The target is acyl carrier protein from Sporichthya: MTTDARISADAEVLDVVRRLITEVVGEEYLLDLEIGRETSFEDDLEMESIEFVKFGSRLTAHYGGGVDFAAFLADKDLDEIIEMRVGTVVDYVIAATS

The starting nanobody, numbered sequentially along its chain: EVQLVESGGGLVQPGGSLRLSCAASGSRFIILVQAWYRQAPGKGRELVAGIRLFKRTDYADSVKGRFTISRDNAKNTLYLQMNSLRPEDTAVYYCAFEILEVLLGSITVYWGQGTLVTVSS

Predicted starting complex, target first:
Amino acid sequence: MTTDARISADAEVLDVVRRLITEVVGEEYLLDLEIGRETSFEDDLEMESIEFVKFGSRLTAHYGGGVDFAAFLADKDLDEIIEMRVGTVVDYVIAATS
Amino acid sequence: EVQLVESGGGLVQPGGSLRLSCAASGSRFIILVQAWYRQAPGKGRELVAGIRLFKRTDYADSVKGRFTISRDNAKNTLYLQMNSLRPEDTAVYYCAFEILEVLLGSITVYWGQGTLVTVSS
Repeated sequence: MTTDARISADAEVLDVVRRLITEVVGEEYLLDLEIGRETSFEDDLEMESIEFVKFGSRLTAHYGGGVDFAAFLADKDLDEIIEMRVGTVVDYVIAATS
Repeated sequence: EVQLVESGGGLVQPGGSLRLSCAASGSRFIILVQAWYRQAPGKGRELVAGIRLFKRTDYADSVKGRFTISRDNAKNTLYLQMNSLRPEDTAVYYCAFEILEVLLGSITVYWGQGTLVTVSS
């Protein structure tokens, strides 16, 4: 993968992730927040656990085949999930869809 | 499949303290919610305290300031520290975990068998 292709894939996946997060938490709760790679699901987005599961389900549905968010989470310690940032999800999707 | 085992119940005088434990074991799972419920004789089961995947805790009004829920993520163990116990806290206490089971792709609530707490002079 070239440097330009990786930058494009990163931006494309981040845009999808932003949209799916917005669909789950609602636009009114994000007015003052710009979602980027460093955004924390707990600290910045303040997601409830059901919203996080809904996000994961939508992510899996969007990308299909190689993306299984539940399996991805199952390999992590609970503290790693609590501290997770959006960029970790983007990296996972890029790796799973390459 | 997940199994929950409670311990730490017993008889205690009013004003006393107890610490309940609930250990989870089983196949690969993701814990979404952990909670303590209690059921007094002749009453329905009520939520006492809960802790969600992202560290948001809830307490019943009747136990706020006296009970503390906590967890040890390395041991998959949930705790309830109960201080300043009152006779009305007498109940069977149950732990409950809401689990995403990875292989089944489904969310299931597992319950322990219960541990009796009796607060009596």

All structures and changes in binding described here are computed predictions, not measurements.

Problem. The starting nanobody has no reliably placed contacts. What does I30V/E101L, in its CDR1 and CDR3 loops, do?

Solution. The modelled interface improves, and this mutant becomes the parent sequence. Val30 rests against target Leu73 and Ala74, while Leu101 has no lasting partner. A better hydrophobic fit or one less negative charge near an acidic target could be responsible.

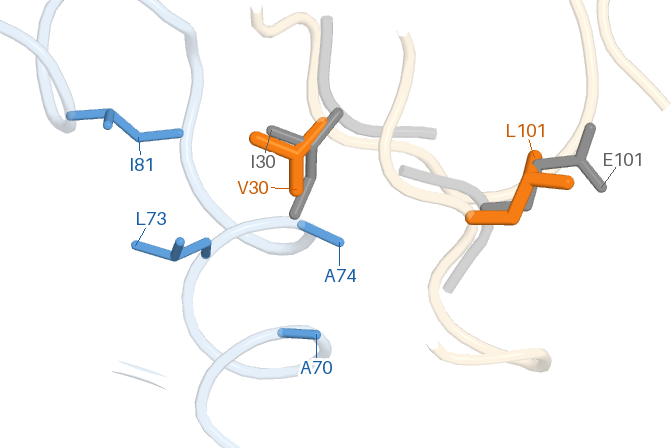
I30V/E101L, with old side chains gray, new ones orange, and target Ala70, Leu73, Ala74 and Ile81 blue. Each close-up shows one of several predicted models, with close polar atoms joined by dashes; the description keeps to bonds found in a majority of the models.

Problem. In the binder, Phe29 grazes target Ala74 and Leu100 lies against target Ala70. How does F29L/L100E fare?

Solution. The modelled interface deteriorates sharply, and no reliable docking remains. Putting a charge against nonpolar Ala70 is a plausible cause, though F29L may contribute.

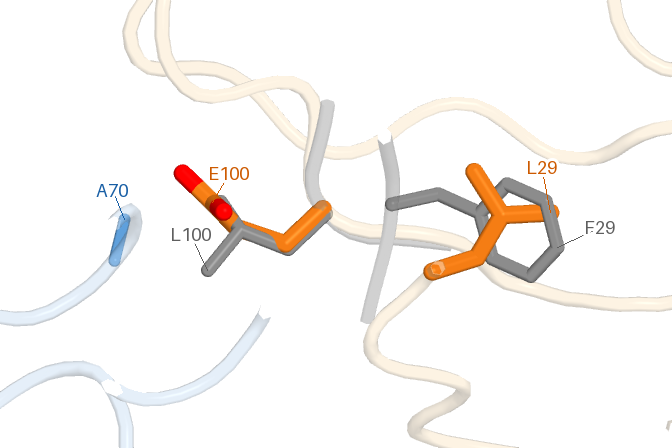
F29L/L100E overlaid on the parent's pose, beside target Ala70.

Problem. CDR1's Ile31 brushes target Leu78, and CDR2's Phe54 nestles among target Glu42, Met47, Phe52 and Ile82. What follows from I31P/F54Y?

Solution. The modelled interface deteriorates, leaving the binder's placement uncertain. Proline may distort CDR1, or tyrosine's hydroxyl may suit the largely greasy pocket poorly.

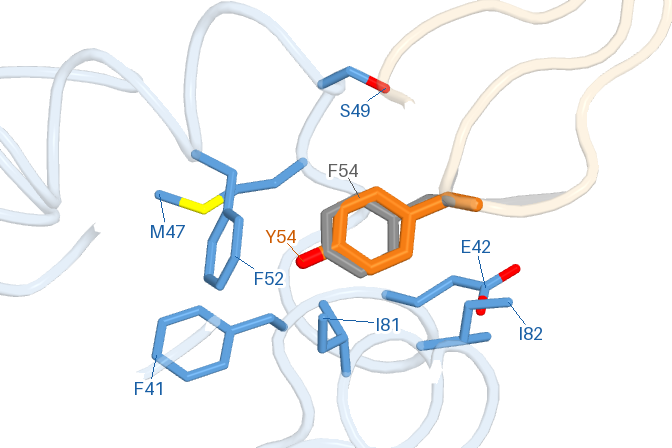
F54Y among target Phe41, Glu42, Met47, Phe52 and Ile82.

Problem. I31F/V102Y replaces the binder's light contact with target Leu78 and a CDR3 valine lying on target Ala70 and Ala71. What happens?

Solution. With these swaps the modelled interface deteriorates. The mutant finds no dependable orientation, perhaps because one or both rings are too bulky.

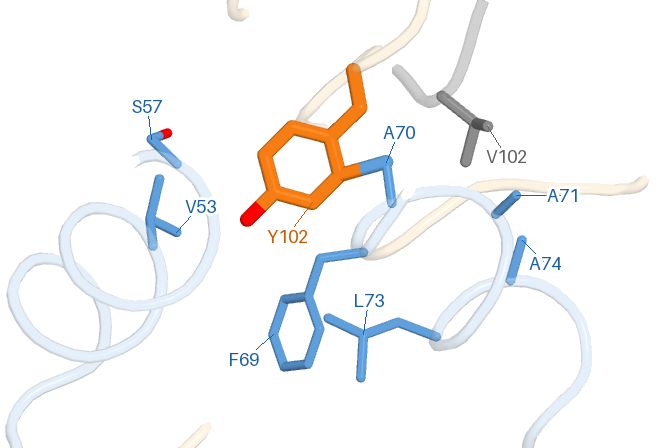
V102Y near target Val53, Ala70, Ala71 and Ala74.

Problem. Leu104 in CDR3 has no persistent contact with the target. Does L104T matter?

Solution. The modelled interface improves, so L104T joins the parent sequence. Thr104 also lacks a partner, and binder Leu53 and Arg71 lose touch with target Leu78. The contacts do not explain the gain.

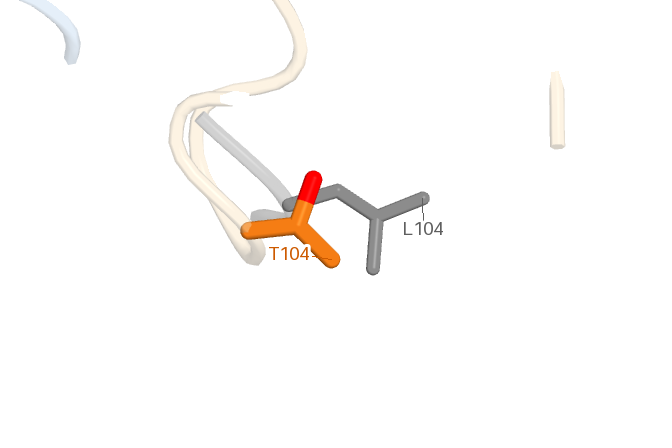
L104T, with no target residue near enough to draw.

Problem. In CDR2, Leu53 leans on target Ile81 and Lys55 on target Ile82. What does L53G/K55R do?

Solution. The modelled interface deteriorates greatly, and the binder cannot be placed with confidence. Glycine removes a hydrophobic side chain and may loosen the loop, but its effect cannot be separated from arginine's.

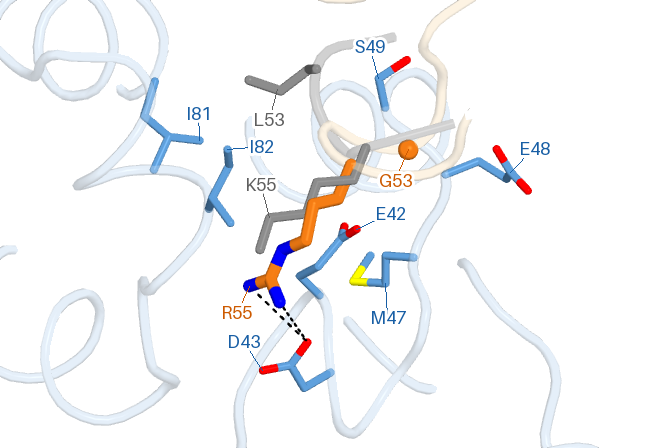
L53G/K55R near target Glu42, Ser49, Ile81 and Ile82.

Problem. Binder Leu100 sits against target Ala70. How does the isomeric swap L100I fare?

Solution. The modelled interface deteriorates. Ile100 meets target Val53 instead of Ala70, and binder Val102 picks up target Ala74. Branching nearer the backbone probably fits this surface less well.

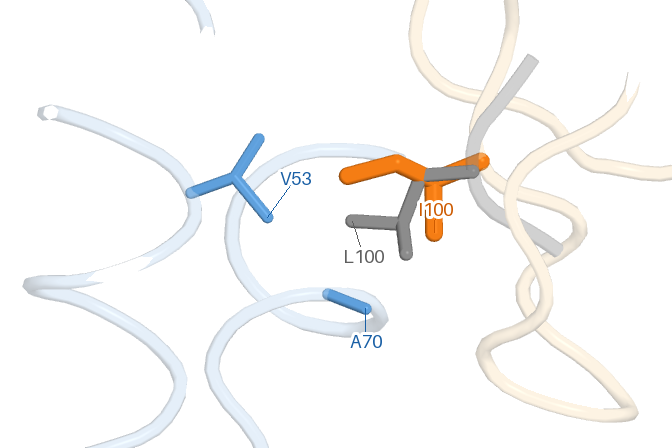
L100I with target Val53 and Ala70.

Problem. CDR1's Arg28 forms a salt bridge with target Asp75 and lies on target Ala71, hydrogen-bonding to its backbone. What comes of R28L?

Solution. Here the modelled interface deteriorates. Leu28 only skims target Ala74. It can supply neither the charge nor the hydrogen bond, which likely accounts for the loss.

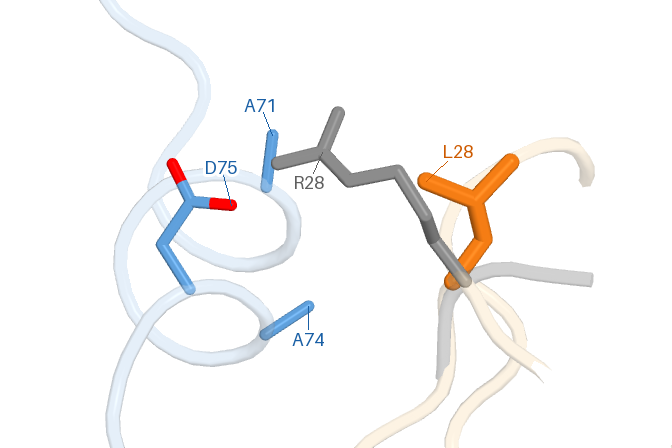
R28L with target Ala71, Ala74 and Asp75.

Problem. Val33 in CDR1 has no regular partner, and Val107's place in CDR3 is filled in the parent by an isoleucine grazing target Ile50 and Val53. What does V33D/I107V bring?

Solution. The modelled interface improves greatly, and both swaps enter the parent sequence. Asp33 hydrogen-bonds to target Ser49, and Val107 settles on target Val53. Binder Leu53 regains target Leu78, while binder Phe54 reaches target Phe41. The new bond, the smaller side chain or both may seat the nanobody more snugly.

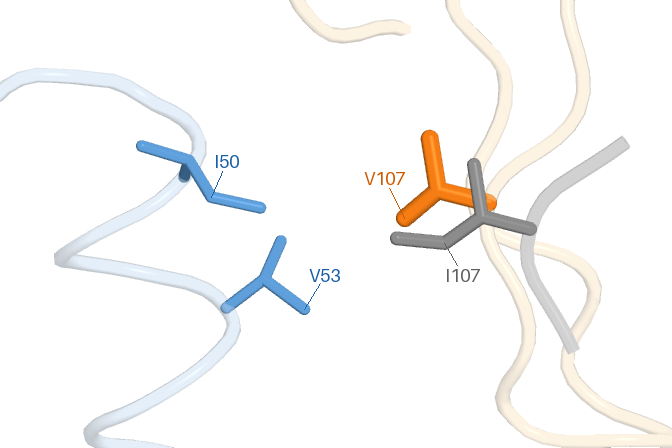
I107V with target Ile50 and Val53.

Problem. CDR2's Arg52 makes a salt bridge with target Glu48. What is the effect of R52D?

Solution. The modelled interface deteriorates. Asp52 merely brushes target Ser49. Contacts shift elsewhere: binder Leu53 gains a backbone hydrogen bond to Ser49 but, like binder Ile31, leaves target Leu78. Turning attraction to Glu48 into repulsion is the likely cost.

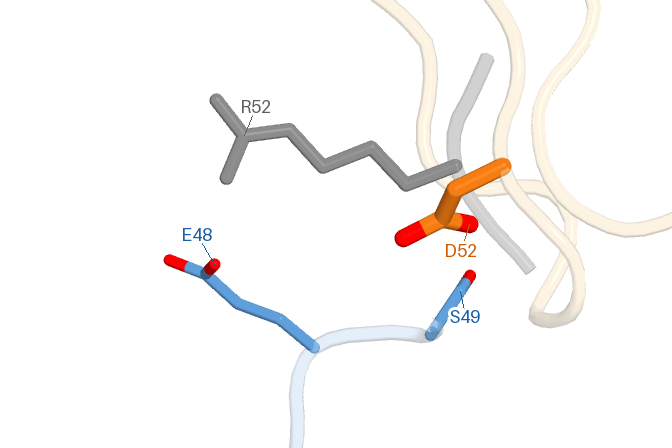
R52D with target Glu48 and Ser49.

Problem. Binder Lys55 rests on target Glu42 and bonds to it through the backbone, while binder Arg52 pairs with target Glu48. What about R52D/K55A?

Solution. Relative to the parent sequence, the modelled interface deteriorates. Asp52 and Ala55 only graze target Ser49 and Ile82, respectively, and framework Asn73 loses its hydrogen bond to target Asp79. The charge reversal probably suffices, since it is harmful alone.

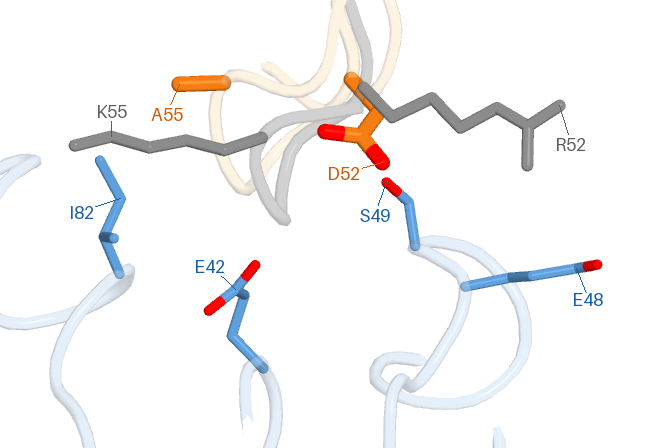
R52D/K55A with target Glu42, Glu48, Ser49 and Ile82.

Problem. In CDR1, Leu32 touches target Val53 and Asp33 hydrogen-bonds to target Ser49. How does L32F/D33H do?

Solution. The modelled interface deteriorates steeply. Phe32 contacts both target residues, but His33 holds neither, and binder Ile31 and Phe54 lose target Leu78 and Phe41, respectively. The missing bond or the added bulk may unseat the loops.

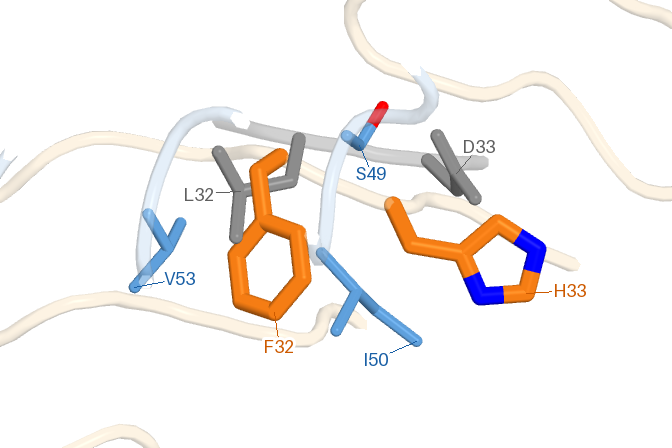
L32F/D33H with target Ser49, Ile50 and Val53.

Problem. R52D/S106E alters the arginine paired with target Glu48 and a CDR3 serine without stable contacts. What results?

Solution. The modelled interface deteriorates. Glu106 finds no partner, and Asp52 just skims target Ser49. The other shifts match those of R52D alone, pointing to the broken salt bridge.

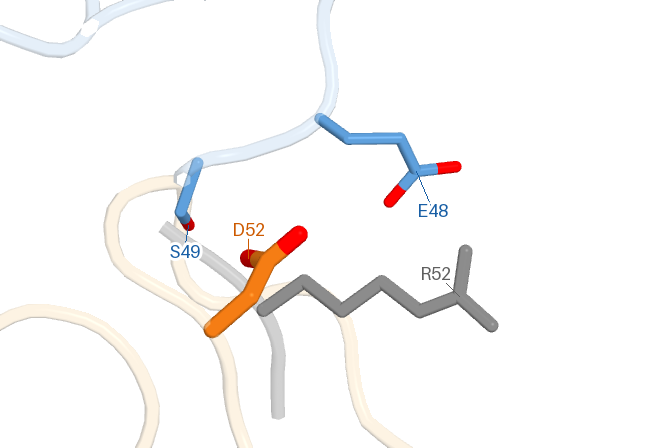
R52D beside target Glu48 and Ser49.

Problem. Binder Lys55 lies against target Glu42 and makes a backbone hydrogen bond to it. What does K55A do by itself?

Solution. The modelled interface holds roughly steady, and the parent sequence is kept. Ala55 retains only a faint contact with Glu42, and binder Arg28 loses its bond to target Ala71. The lysine seems dispensable, which implicates R52D in the earlier double mutant.

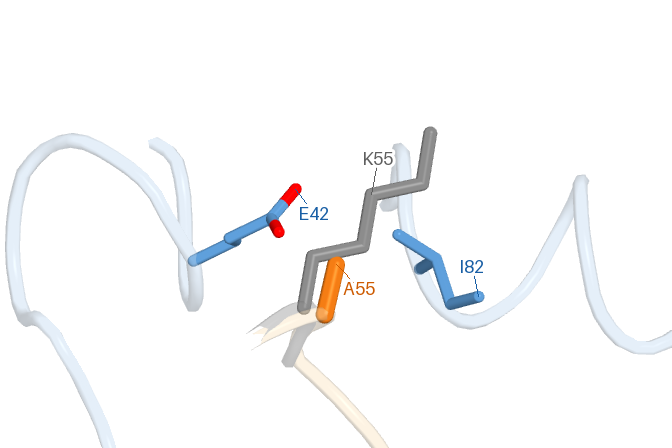
K55A with target Glu42 and Ile82.

Problem. Binder Phe54 is now surrounded by target Phe41, Glu42, Met47, Phe52 and Ile82. How does F54L fare?

Solution. The modelled interface deteriorates severely. Leu54 keeps only Glu42 and Met47, and binder Lys55 loses its backbone bond. Hydrophobicity alone appears insufficient without the ring's reach to the target's phenylalanines.

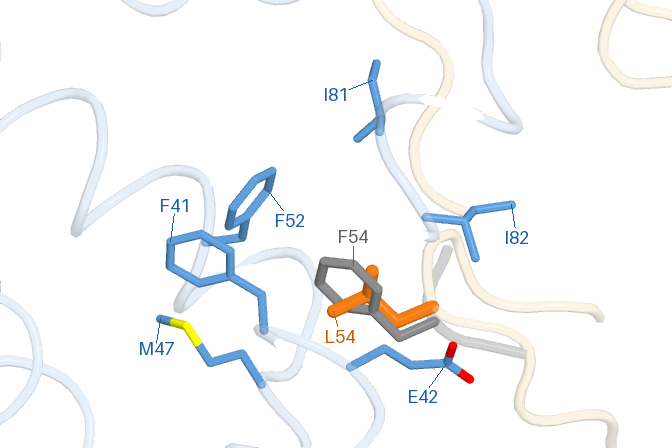
F54L among target Phe41, Glu42, Met47, Phe52 and Ile82.

Problem. CDR3's Leu103 has no lasting contact, whereas binder Arg52 bridges to target Glu48. What does R52D/L103E give?

Solution. The modelled interface deteriorates. Glu103 stays unengaged, and Asp52 lightly touches target Ser49. As in every R52D mutant, the lost charge pair is the probable cause.

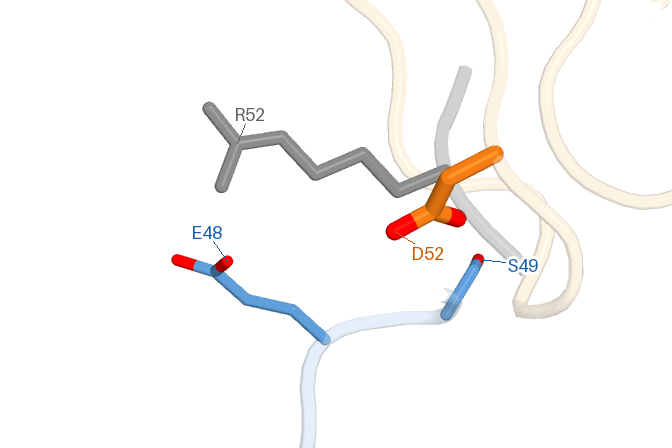
R52D near target Glu48 and Ser49.

Problem. Binder Phe54 occupies the pocket around target Met47 and Phe52, and binder Val102 covers target Ala70 and Ala71. What follows from F54H/V102R?

Solution. The modelled interface deteriorates drastically, with no trustworthy arrangement of the complex. Both swaps put polar groups on mostly nonpolar surfaces, so either could be responsible.

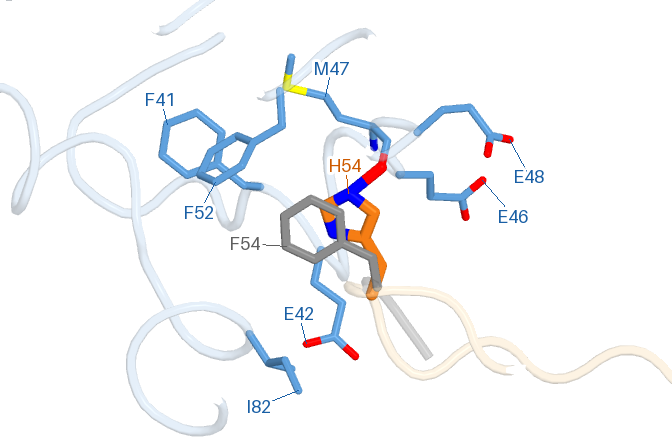
F54H among target Phe41, Glu42, Met47, Phe52 and Ile82.

Problem. F54S replaces the binder ring touching target Phe41, Glu42, Met47, Phe52 and Ile82. What happens?

Solution. The modelled interface deteriorates by a wide margin. Ser54 reaches only Glu42, and binder Arg28 and Lys55 lose hydrogen bonds. Emptying the pocket seems to disturb distant contacts too.

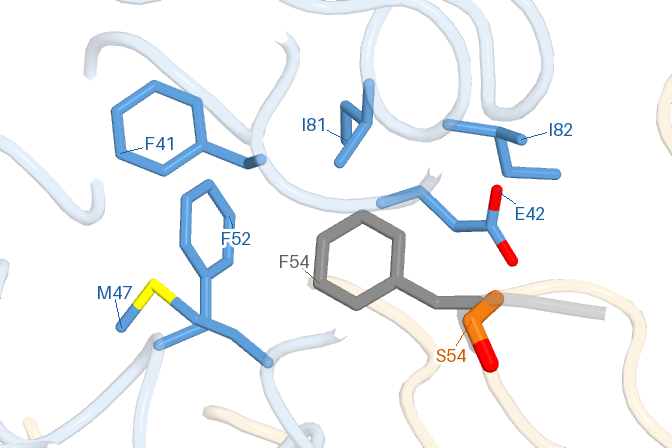
F54S among target Phe41, Glu42, Met47, Phe52 and Ile82.

The best design, with a modelled interface far better than the starting one, carries I30V/V33D/E101L/L104T/I107V: EVQLVESGGGLVQPGGSLRLSCAASGSRFVILDQAWYRQAPGKGRELVAGIRLFKRTDYADSVKGRFTISRDNAKNTLYLQMNSLRPEDTAVYYCAFEILLVLTGSVTVYWGQGTLVTVSS

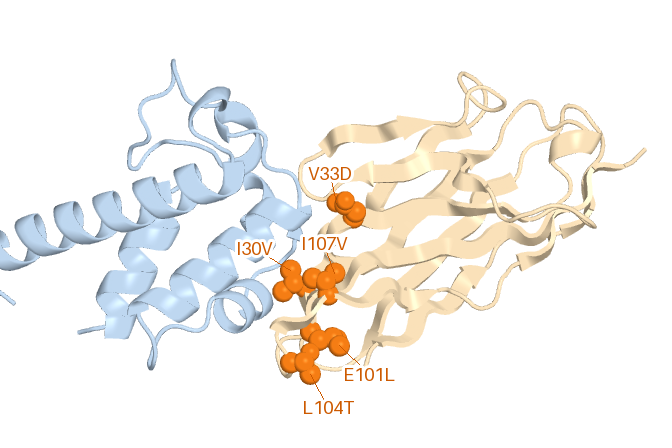
The final complex, with the target pale blue, the binder pale orange and side chains that differ from the start as orange spheres.

The predictions favor a binder with phenylalanine at position 54, filling the pocket lined by target Phe41, Met47, Phe52 and Ile82, and arginines at 28 and 52 to pair with target Asp75 and Glu48. Aliphatic side chains cover the nonpolar surface: Val30 on target Leu73 and Ala74, Ile31 and Leu53 on target Leu78, and Leu32, Leu100, Val102 and Val107 across target Val53, Ala70 and Ala71. Binder Asp33 adds a hydrogen bond to target Ser49. Among these aliphatic and aspartate choices, only Leu100 is tested on its own.

The predictions disfavor smaller or more polar residues at binder position 54, leucine at 28, an acid at 52 and isoleucine at 100. Less certainly, because the swaps come in pairs, they also disfavor added bulk or charge against the target's nonpolar helical surface.